# What a lysin domain protein wants from a nanobody

The target is a peptidoglycan-binding lysin domain protein from Bacillota.

Target sequence: MSMLSFRKFPFKHSVPCPSGIYWEVSPGDTLYLIAKKLNIPLKKLLAANPDVDPRNLQIGSKICIPKVD

Starting nanobody: QVQLQESGGGLVQAGGSLRLSCATSTHISSFKGMAWFRQAPGKEREFVAVLYVEDDVPDYANSVKNRFTISRDNAKNTVYLQMNSLKPEDTAVYYCAASKNYGNFFDAGDYDNWGQGTQVTVSS

Modelled complex:
């Protein structure tokens, strides 16, 4: 049973990733560079990840990849 | 050869405001990132703000967020740093930087064009 994720539970206000597609942060990644690698608008990537601090991107964390029209 | 020239520094009392300018010798659209860094005496140069040029998106160091705003005027080939609610801890030489290449724009090492700096002094 999942209510978005069991690990959400002090922060159960998290929004699920609509695409279900994630990018796992590697050393040297920034949201800017991820957006360029994936050819998606940075504004859309930021809007899909409102709780992520771009200045404090943890290696191994997951970034929601928005659907691009 | 790209040239960057900062201006607008000076002495201001705590709580005051200043606007820094960085004039460039080329169109701003030729850059991928433009940024402000600062260096206080005895400290390393630290990131202040970046403008991701193509995206028209800013980002800021946490210590200046909500007090400083980076912006641009393409017609004047100029990037600005509006500094409000200044604190003595903001005292530093402020440098403009620009890169024509993708990079980690929080890192000073990823910028290949630098200005000479402008002094900002915030008195208590």
């Amino acid at each position: 049973m999942s209510m978005l994720s069991f690990r959400k539970f002090p922060f159960k206000h998290s929004v699920p990733c609509p695409s279900g597609i994630y990018w796992e942060v590697s050393p040297g990644d920034t949201l800017y560079l991820i957006a360029k690698k994936l050819n998606i608008p940075l504004k859309k990537l930021l809007a899909a990840n409102p709780d992520v601090d771009p200045r404090n991107l943890q290696i191994g964390s997951k970034i929601c990849i928005p659907k691009v029209d | 050869q790209v040239q960057l020239q900062e201006s607008g520094g000076g002495l201001v009392q705590a709580g005051g405001s200043l606007r820094l300018s960085c004039a460039t010798s080329t169109h701003i659209s030729s850059f991928k990132g433009m940024a402000w860094f600062r260096q206080a005496p005895g400290k390393e140069r630290e990131f202040v703000a970046v403008l991701y040029v193509e995206d028209d998106v800013p980002d800021y160091a946490n210590s200046v967020k909500n007090r400083f705003t980076i912006s641009r005027d393409n017609a004047k080939n100029t990037v600005y740093l509006q500094m409000n609610s200044l604190k003595p801890e903001d005292t530093a030489v402020y440098y403009c930087a620009a890169s024509k290449n993708y990079g980690n724009f929080f890192d000073a090492g990823d910028y290949d064009n630098w200005g000479q700096g402008t002094q900002v002094t915030v008195s208590s």

Every structure here is a computed model and every outcome a prediction derived from one; nothing was measured at the bench.

## Where CDR2 and CDR3 meet target Tyr32

What happens if a large aromatic in the second binding loop, CDR2, becomes small while a glycine in the third, CDR3, gains bulk? The first mutant carries Tyr52Thr + Gly103Ile. In the starting nanobody, which serves as the first parent, Tyr52 lies against the target's Tyr32 and Leu42, and Gly103 makes only light contact with the target's Tyr32 and Leu33. The mutant ranks far worse, so the parent stays. The model no longer places either new side chain reliably. Threonine lacks tyrosine's aromatic ring, which may be part of the loss, but the two substitutions are not separated.

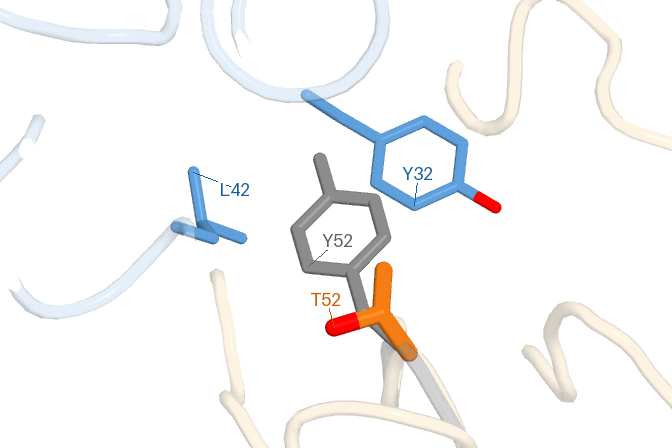
Binder substitution Tyr52Thr beside target Tyr32 and Leu42, with the old side chain in gray, the new one in orange and the target's residues in blue. The close-ups each come from a single predicted structure, whose polar contacts are dashed; the text follows the consensus of the predictions, so the two can differ.

Can an acidic residue replace an aromatic one in CDR3? Tyr102Asp is the only substitution here. The old tyrosine rests on the target's Tyr32 and Lys36. Predicted affinity is higher, and Asp102 becomes part of the parent. It still sits against the target's Tyr32 and now forms a hydrogen bond with it. A negative charge in the neighborhood of the target's positive Lys36 probably helps too, although the model shows no salt bridge between them.

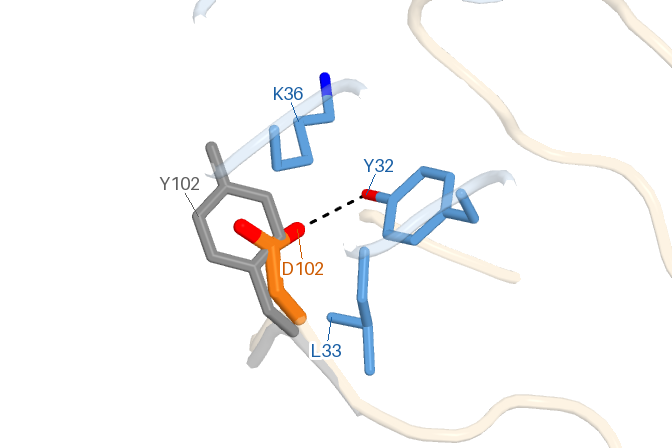
Binder substitution Tyr102Asp near target Tyr32, Leu33 and Lys36.

How much does the chemistry of the neighboring CDR3 residues matter? The next mutant combines Gly103Ala + Phe105His. Gly103 has its light contact with the target's Tyr32 and Leu33, while Phe105 lies against the target's Tyr32. The mutant is predicted to bind worse, and the parent is kept. Both positions hold on to their old contacts, so the contact pattern does not explain the drop. Histidine is more polar than phenylalanine, which may suit this spot less well.

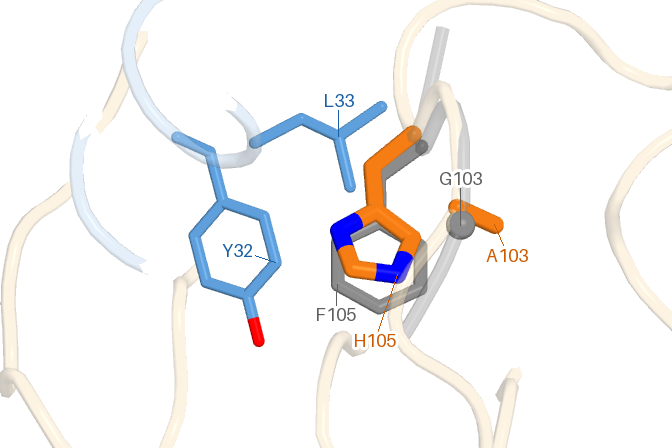
Binder substitutions Gly103Ala and Phe105His near target Tyr32 and Leu33.

Would more greasy bulk in both loops tighten the fit? Val57Ile + Gly103Phe puts the question to CDR2 and CDR3 together. Val57 touches the target's Leu42 and Lys43; Gly103 still only grazes the target's Tyr32 and Leu33. Predicted affinity is far lower, and the parent does not change. Neither new side chain has a dependable position in the model. Both are larger than what they replace, so crowding is a possible cause, but the pair cannot be divided.

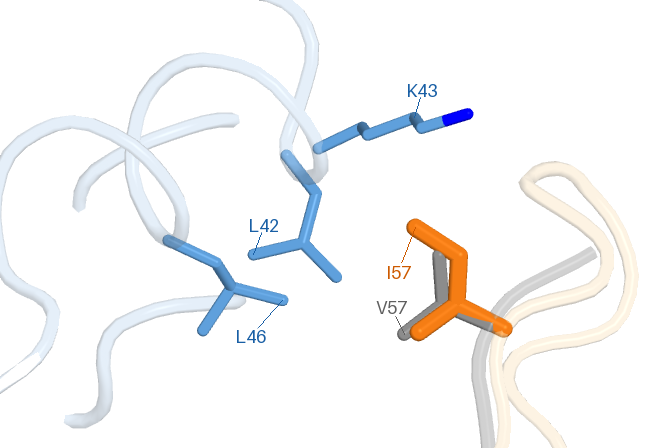
Binder substitution Val57Ile near target Leu42, Lys43 and Leu46.

## CDR3 away from the contact surface

Can a residue that does not touch the target still matter? Ser99Asn tests a CDR3 position with no lasting target contact. The mutant ranks worse, and serine remains in the parent. Asn99 makes no lasting contact either, so the interface offers no explanation. Asparagine is larger than serine, and an effect within the nanobody itself is possible.

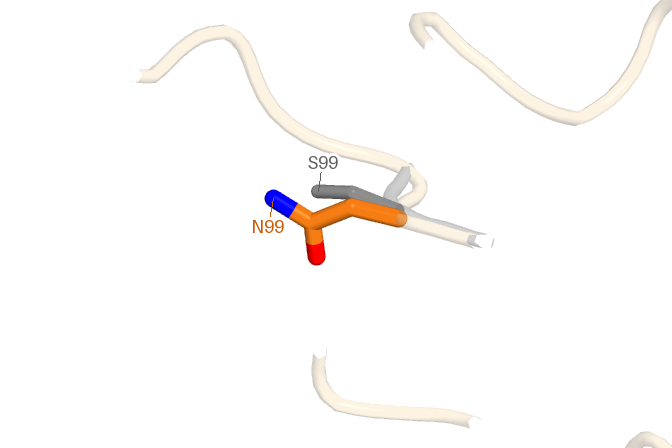
Binder substitution Ser99Asn, with no target residue close enough to be drawn.

What if the glycine at 103 becomes a modest branched residue while a distant charge is removed? This mutant is Gly103Val + Asp110Asn. Gly103 touches the target's Tyr32 and Leu33 only lightly, and Asp110 has no steady contact. The pair is expected to help, and both substitutions join the parent. Val103 keeps the same light contacts, Asn110 remains clear of the target, and Phe106 even gives up its contact with the target's Pro54. The contacts therefore do not account for the gain, nor do they show which substitution brings it.

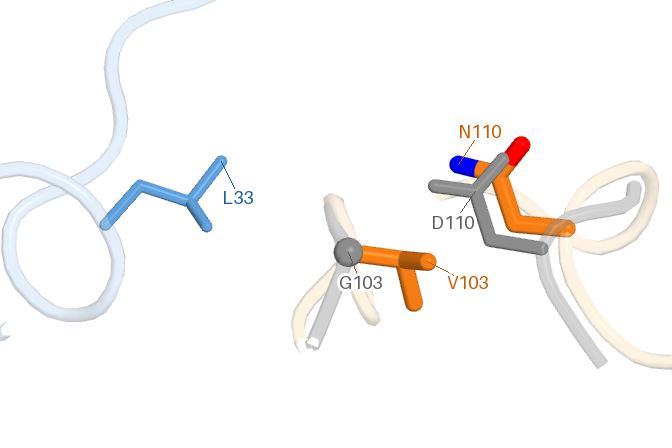
Binder substitution Gly103Val near target Leu33, from the mutant that also carries Asp110Asn.

## CDR2 beside target Pro54

Does a big aromatic at the far end of CDR2 find more to hold? Asp59Trp replaces a residue that only brushes the target's Pro54. The mutant is predicted to bind far worse, leaving the parent as it was. Trp59 does gain contacts, with the target's Leu46, Pro54 and Arg55. Elsewhere, though, the binder's Asp55 loses its salt bridge with the target's Lys36, and the binder's Lys32 comes close to that same lysine. Phe106 trades the target's Thr30 for Pro54. Losing a charge attraction and gaining a repulsion could plausibly outweigh the added surface.

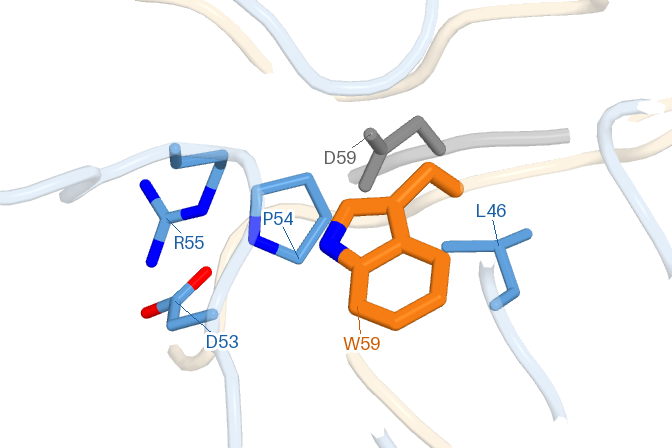
Binder substitution Asp59Trp near target Leu46, Asp53, Pro54 and Arg55.

## CDR3 from target Tyr32 to Arg55

Is the charge at 102 needed, or just a polar group of that shape? Asp102Asn + Phe106Leu asks this while also changing a nearby aromatic. Asp102 hydrogen-bonds to the target's Tyr32 and rests on it; Phe106 covers the target's Thr30 and Arg55. Predicted affinity is far lower, and the parent stands. Asn102 retains both kinds of contact with Tyr32, whereas Leu106 keeps Arg55 but loses Thr30. Leucine has no aromatic ring, which may weaken this end of the loop, though the lost charge at 102 could also contribute.

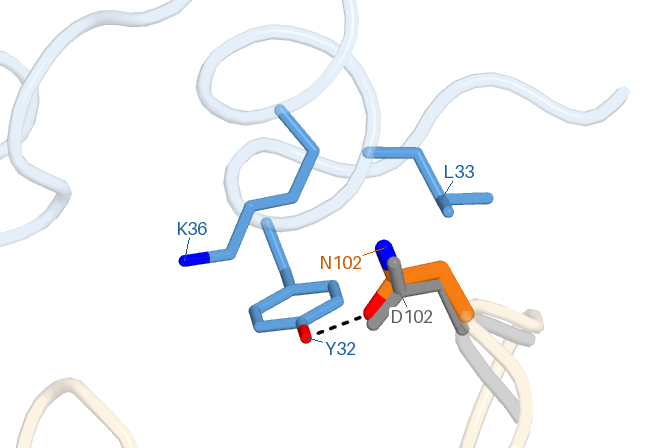
Binder substitution Asp102Asn near target Tyr32, Leu33 and Lys36.

Does Phe105 need its ring, or would any greasy side chain do? Phe105Leu, made alone, gives a direct test. The phenylalanine lies against the target's Tyr32. The mutant ranks far worse, so Phe105 stays in the parent. Leu105 has only a faint contact with Tyr32, and the salt bridge between the binder's Asp55 and the target's Lys36 is also gone. Leucine stays nonpolar but is not aromatic, which suggests that the ring itself matters here.

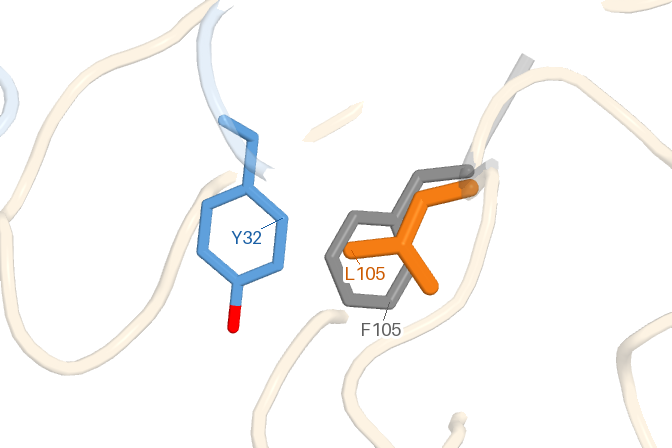
Binder substitution Phe105Leu beside target Tyr32.

Could two flexible or greasy side chains take over at 102 and 106? Asp102Ile + Phe106Met replaces the aspartate bonded to the target's Tyr32 and the phenylalanine resting on the target's Thr30 and Arg55. This is expected to hurt badly, and the parent is retained. The model gives no trustworthy placement for either replacement. Isoleucine can supply neither the negative charge nor the side-chain hydrogen bond of aspartate, a likely part of the problem.

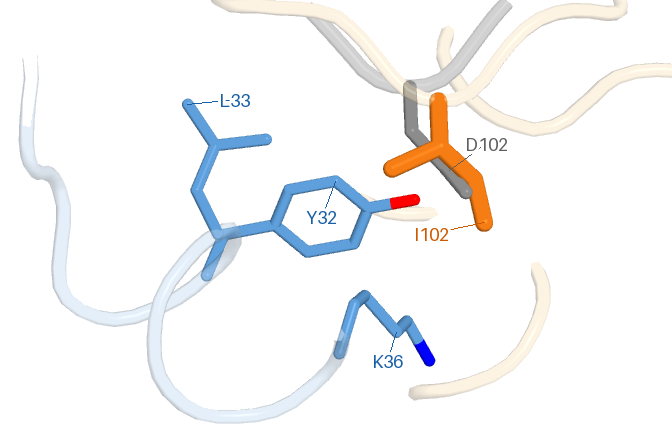
Binder substitution Asp102Ile near target Tyr32, Leu33 and Lys36.

## Reach and charge along CDR2

Can the end of CDR2 keep its charge and reach a little farther? Pro58Thr + Asp59Glu changes two adjacent residues. Pro58 has no steady contact with the target, and Asp59 only skims the target's Pro54. The mutant ranks better, and both substitutions enter the parent. Glu59 now rests firmly on Pro54, and Phe106 regains its own contact there. Glutamate is longer than aspartate with the same charge, which fits the closer contact. Thr58 still touches nothing on the target, and its share of the gain is unknown.

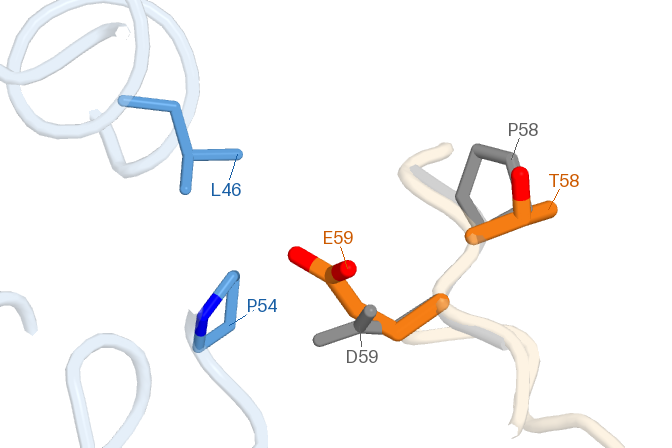
Binder substitutions Pro58Thr and Asp59Glu near target Leu46 and Pro54.

Would tyrosines serve better than charged residues at the edges of the site? Lys32Tyr + Asp56Tyr joins the first loop, CDR1, to CDR2. Lys32 lightly meets the target's Tyr32, and Asp56 lightly meets the target's Lys43. Predicted affinity is far lower; the parent is unchanged. Tyr32 of the binder keeps its slight contact, but Tyr56 has none that lasts. Val57 adds the target's Leu46, and the salt bridge to the target's Lys36 passes from Asp55 to Asp102. Removing a negative charge near the target's Lys43 may be one cost.

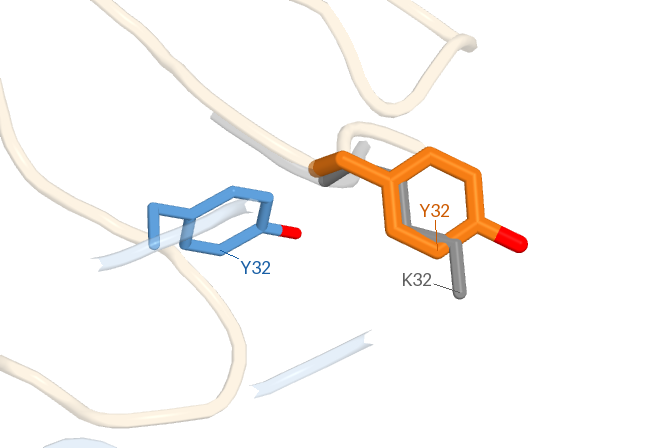
Binder substitution Lys32Tyr beside target Tyr32.

What if Asp56 gives up its charge but hardly changes size? Asp56Asn + Phe105Leu tries this together with a second change in CDR3. Asp56 has a light contact with the target's Lys43, and Phe105 lies on the target's Tyr32. The mutant is predicted to bind far worse, and neither substitution is carried forward. Asn56 preserves its light contact, but Leu105 has no steady one. Asp55 again loses its salt bridge with the target's Lys36, which the binder's Lys32 now approaches. The missing ring at 105 is a likely contributor.

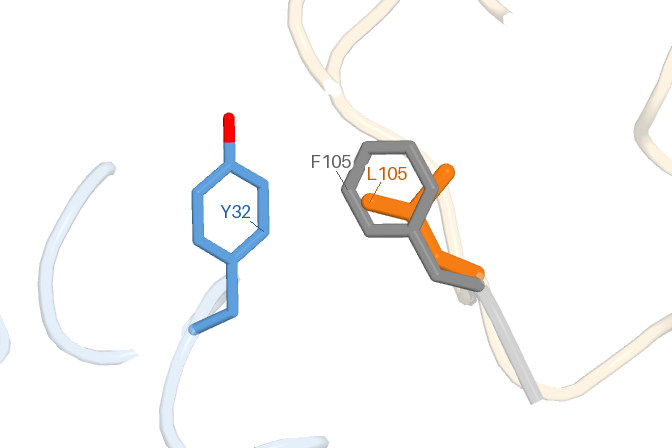
Binder substitution Phe105Leu beside target Tyr32, from the mutant that also carries Asp56Asn.

## Aromatics and polar residues in CDR3

Would more aromatic surface help now that the surroundings have changed? Asp102Tyr + Phe106Trp restores the starting residue at 102 and enlarges the one at 106. Asp102 bonds to and rests on the target's Tyr32, while Phe106 spans the target's Thr30, Pro54 and Arg55. The mutant ranks far worse, and the parent holds. The model settles on no clear position for either side chain. Losing the negative charge at 102 may matter, but the effect of the tryptophan cannot be told apart from it.

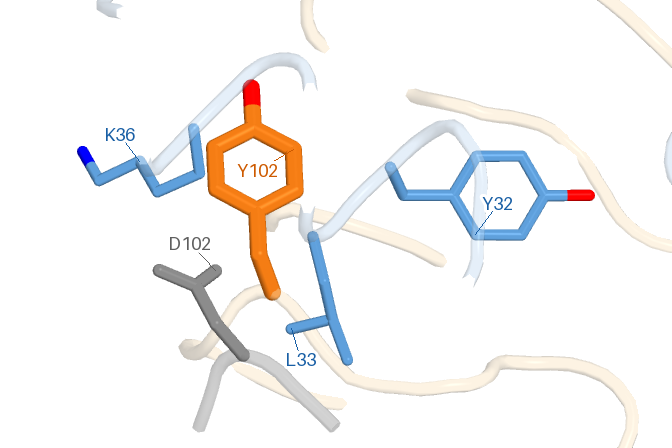
Binder substitution Asp102Tyr near target Tyr32, Leu33 and Lys36.

Can a greasy residue at 59 and a smaller polar one at 104 do the job? In Glu59Ile + Asn104Ser, the old glutamate rests on the target's Pro54 and the old asparagine on the target's Thr30. The pair is expected to hurt severely, so the parent remains. Ile59 covers both Pro54 and Arg55, and Val57 gains the target's Leu46, yet Asp55 loses its salt bridge with the target's Lys36. Ser104 only skims the target's Thr30 and Leu33, consistent with its smaller size.

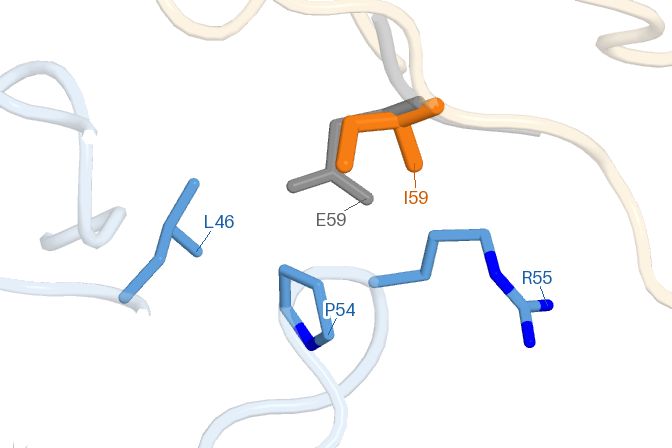
Binder substitution Glu59Ile near target Leu46, Pro54 and Arg55.

What if a negative charge leaves CDR2 and another appears in CDR3? Asp55Ala + Asn104Glu makes that exchange. Asp55 pairs with the target's Lys36 and touches its Leu42; Asn104 sits on the target's Thr30. Predicted affinity is far lower, and the parent is untouched. Ala55 keeps Leu42 but cannot form the salt bridge. Glu104 stays on Thr30, and Asp102 picks up a salt bridge with Lys36, while the binder's Lys32 moves near that lysine. The new pairing apparently does not make up for the loss of Asp55's charge.

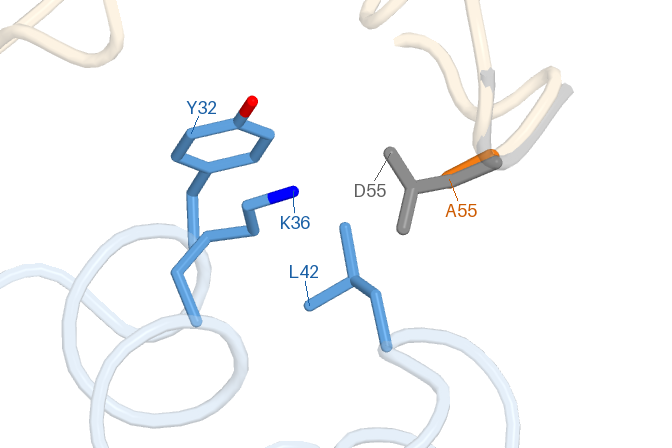
Binder substitution Asp55Ala near target Tyr32, Lys36 and Leu42.

## CDR1 and its neighbors

Can a rigid residue replace Lys32 while position 59 is shortened again? Lys32Pro + Glu59Asp alters CDR1 and CDR2. Lys32 has a slight contact with the target's Tyr32, and Glu59 rests on the target's Pro54. The mutant ranks worse, and the parent is kept. Pro32 maintains the slight contact, but Asp59 only grazes the target's Pro54 and Arg55. Asp102 now touches the target's Lys36, while Asp55 loses its salt bridge there. Aspartate's shorter reach may explain the weaker hold at Pro54.

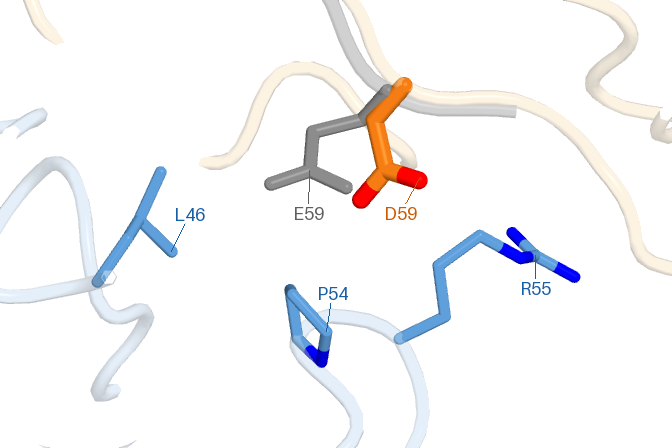
Binder substitution Glu59Asp near target Leu46, Pro54 and Arg55.

Does a neutral polar residue suit CDR1 better, with a branched one at 105? Lys32Asn + Phe105Ile replaces the lysine that lightly meets the target's Tyr32 and the phenylalanine that lies against it. The mutant is predicted to bind far worse and is not carried forward. Neither side chain can be placed with confidence. Isoleucine is nonpolar but has no ring, so losing the aromatic surface is a reasonable suspicion; the role of Asn32 stays open.

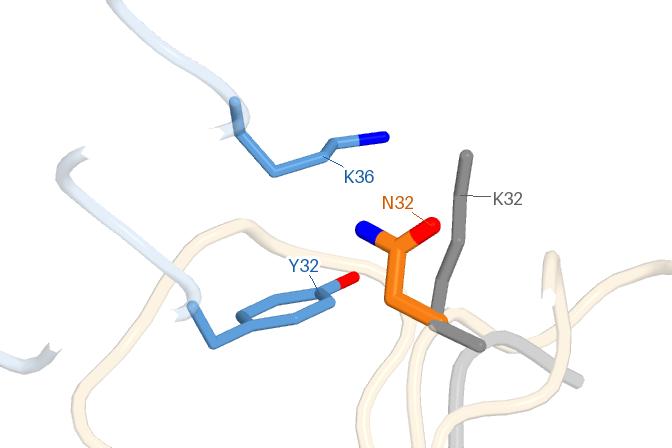
Binder substitution Lys32Asn near target Tyr32 and Lys36.

## The best design and what this target wants

The best design is the last parent: the starting nanobody with Pro58Thr, Asp59Glu, Tyr102Asp, Gly103Val and Asp110Asn. Its predicted affinity is far higher than that of the start.

Final nanobody: QVQLQESGGGLVQAGGSLRLSCATSTHISSFKGMAWFRQAPGKEREFVAVLYVEDDVTEYANSVKNRFTISRDNAKNTVYLQMNSLKPEDTAVYYCAASKNDVNFFDAGNYDNWGQGTQVTVSS

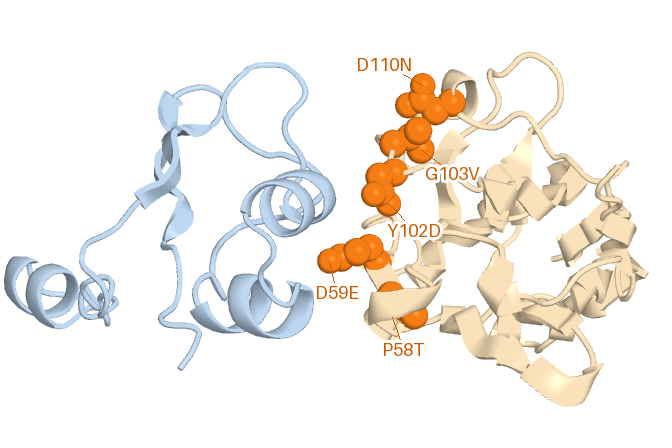
The whole modeled complex, with the target in pale blue, the binder in pale orange and the side chains that differ from the start as orange spheres.

The predictions favor an aromatic, nonpolar residue at binder position 105, against the target's Tyr32. Leucine alone is far worse there, and histidine and isoleucine both appear in losing pairs. Phenylalanine also looks best at 106, where it spans the target's Thr30, Pro54 and Arg55, although every replacement there came with a change at 102. Tyr52, facing the target's Tyr32 and Leu42, seems worth keeping on similarly shared evidence.

Around the target's Lys36, they favor negative charge. Asp102 improves on tyrosine by itself, and asparagine, isoleucine and a return to tyrosine all sit in losing mutants. Asp55 and Glu54 both pair with Lys36 in the final model; Glu54 was never varied. Asp56, near the target's Lys43, is also best left acidic for now.

At 59, a long acidic side chain resting on the target's Pro54 looks best. Tryptophan and isoleucine reach more of the target there and still rank far worse, so extra contact is no guarantee of a better design. Val57 and Asn104 are sensible to keep, though each was tested only within a pair. At 103, valine appears in a winning pair, while alanine, isoleucine and phenylalanine appear in losing ones, so its own effect is uncertain.

The main things to avoid are swapping the CDR3 phenylalanines for nonaromatic residues, stripping acidic groups from around Lys36, and adding bulk at the cost of the Asp55 salt bridge. Ser99 is a reminder that a residue out of the target's reach can still matter.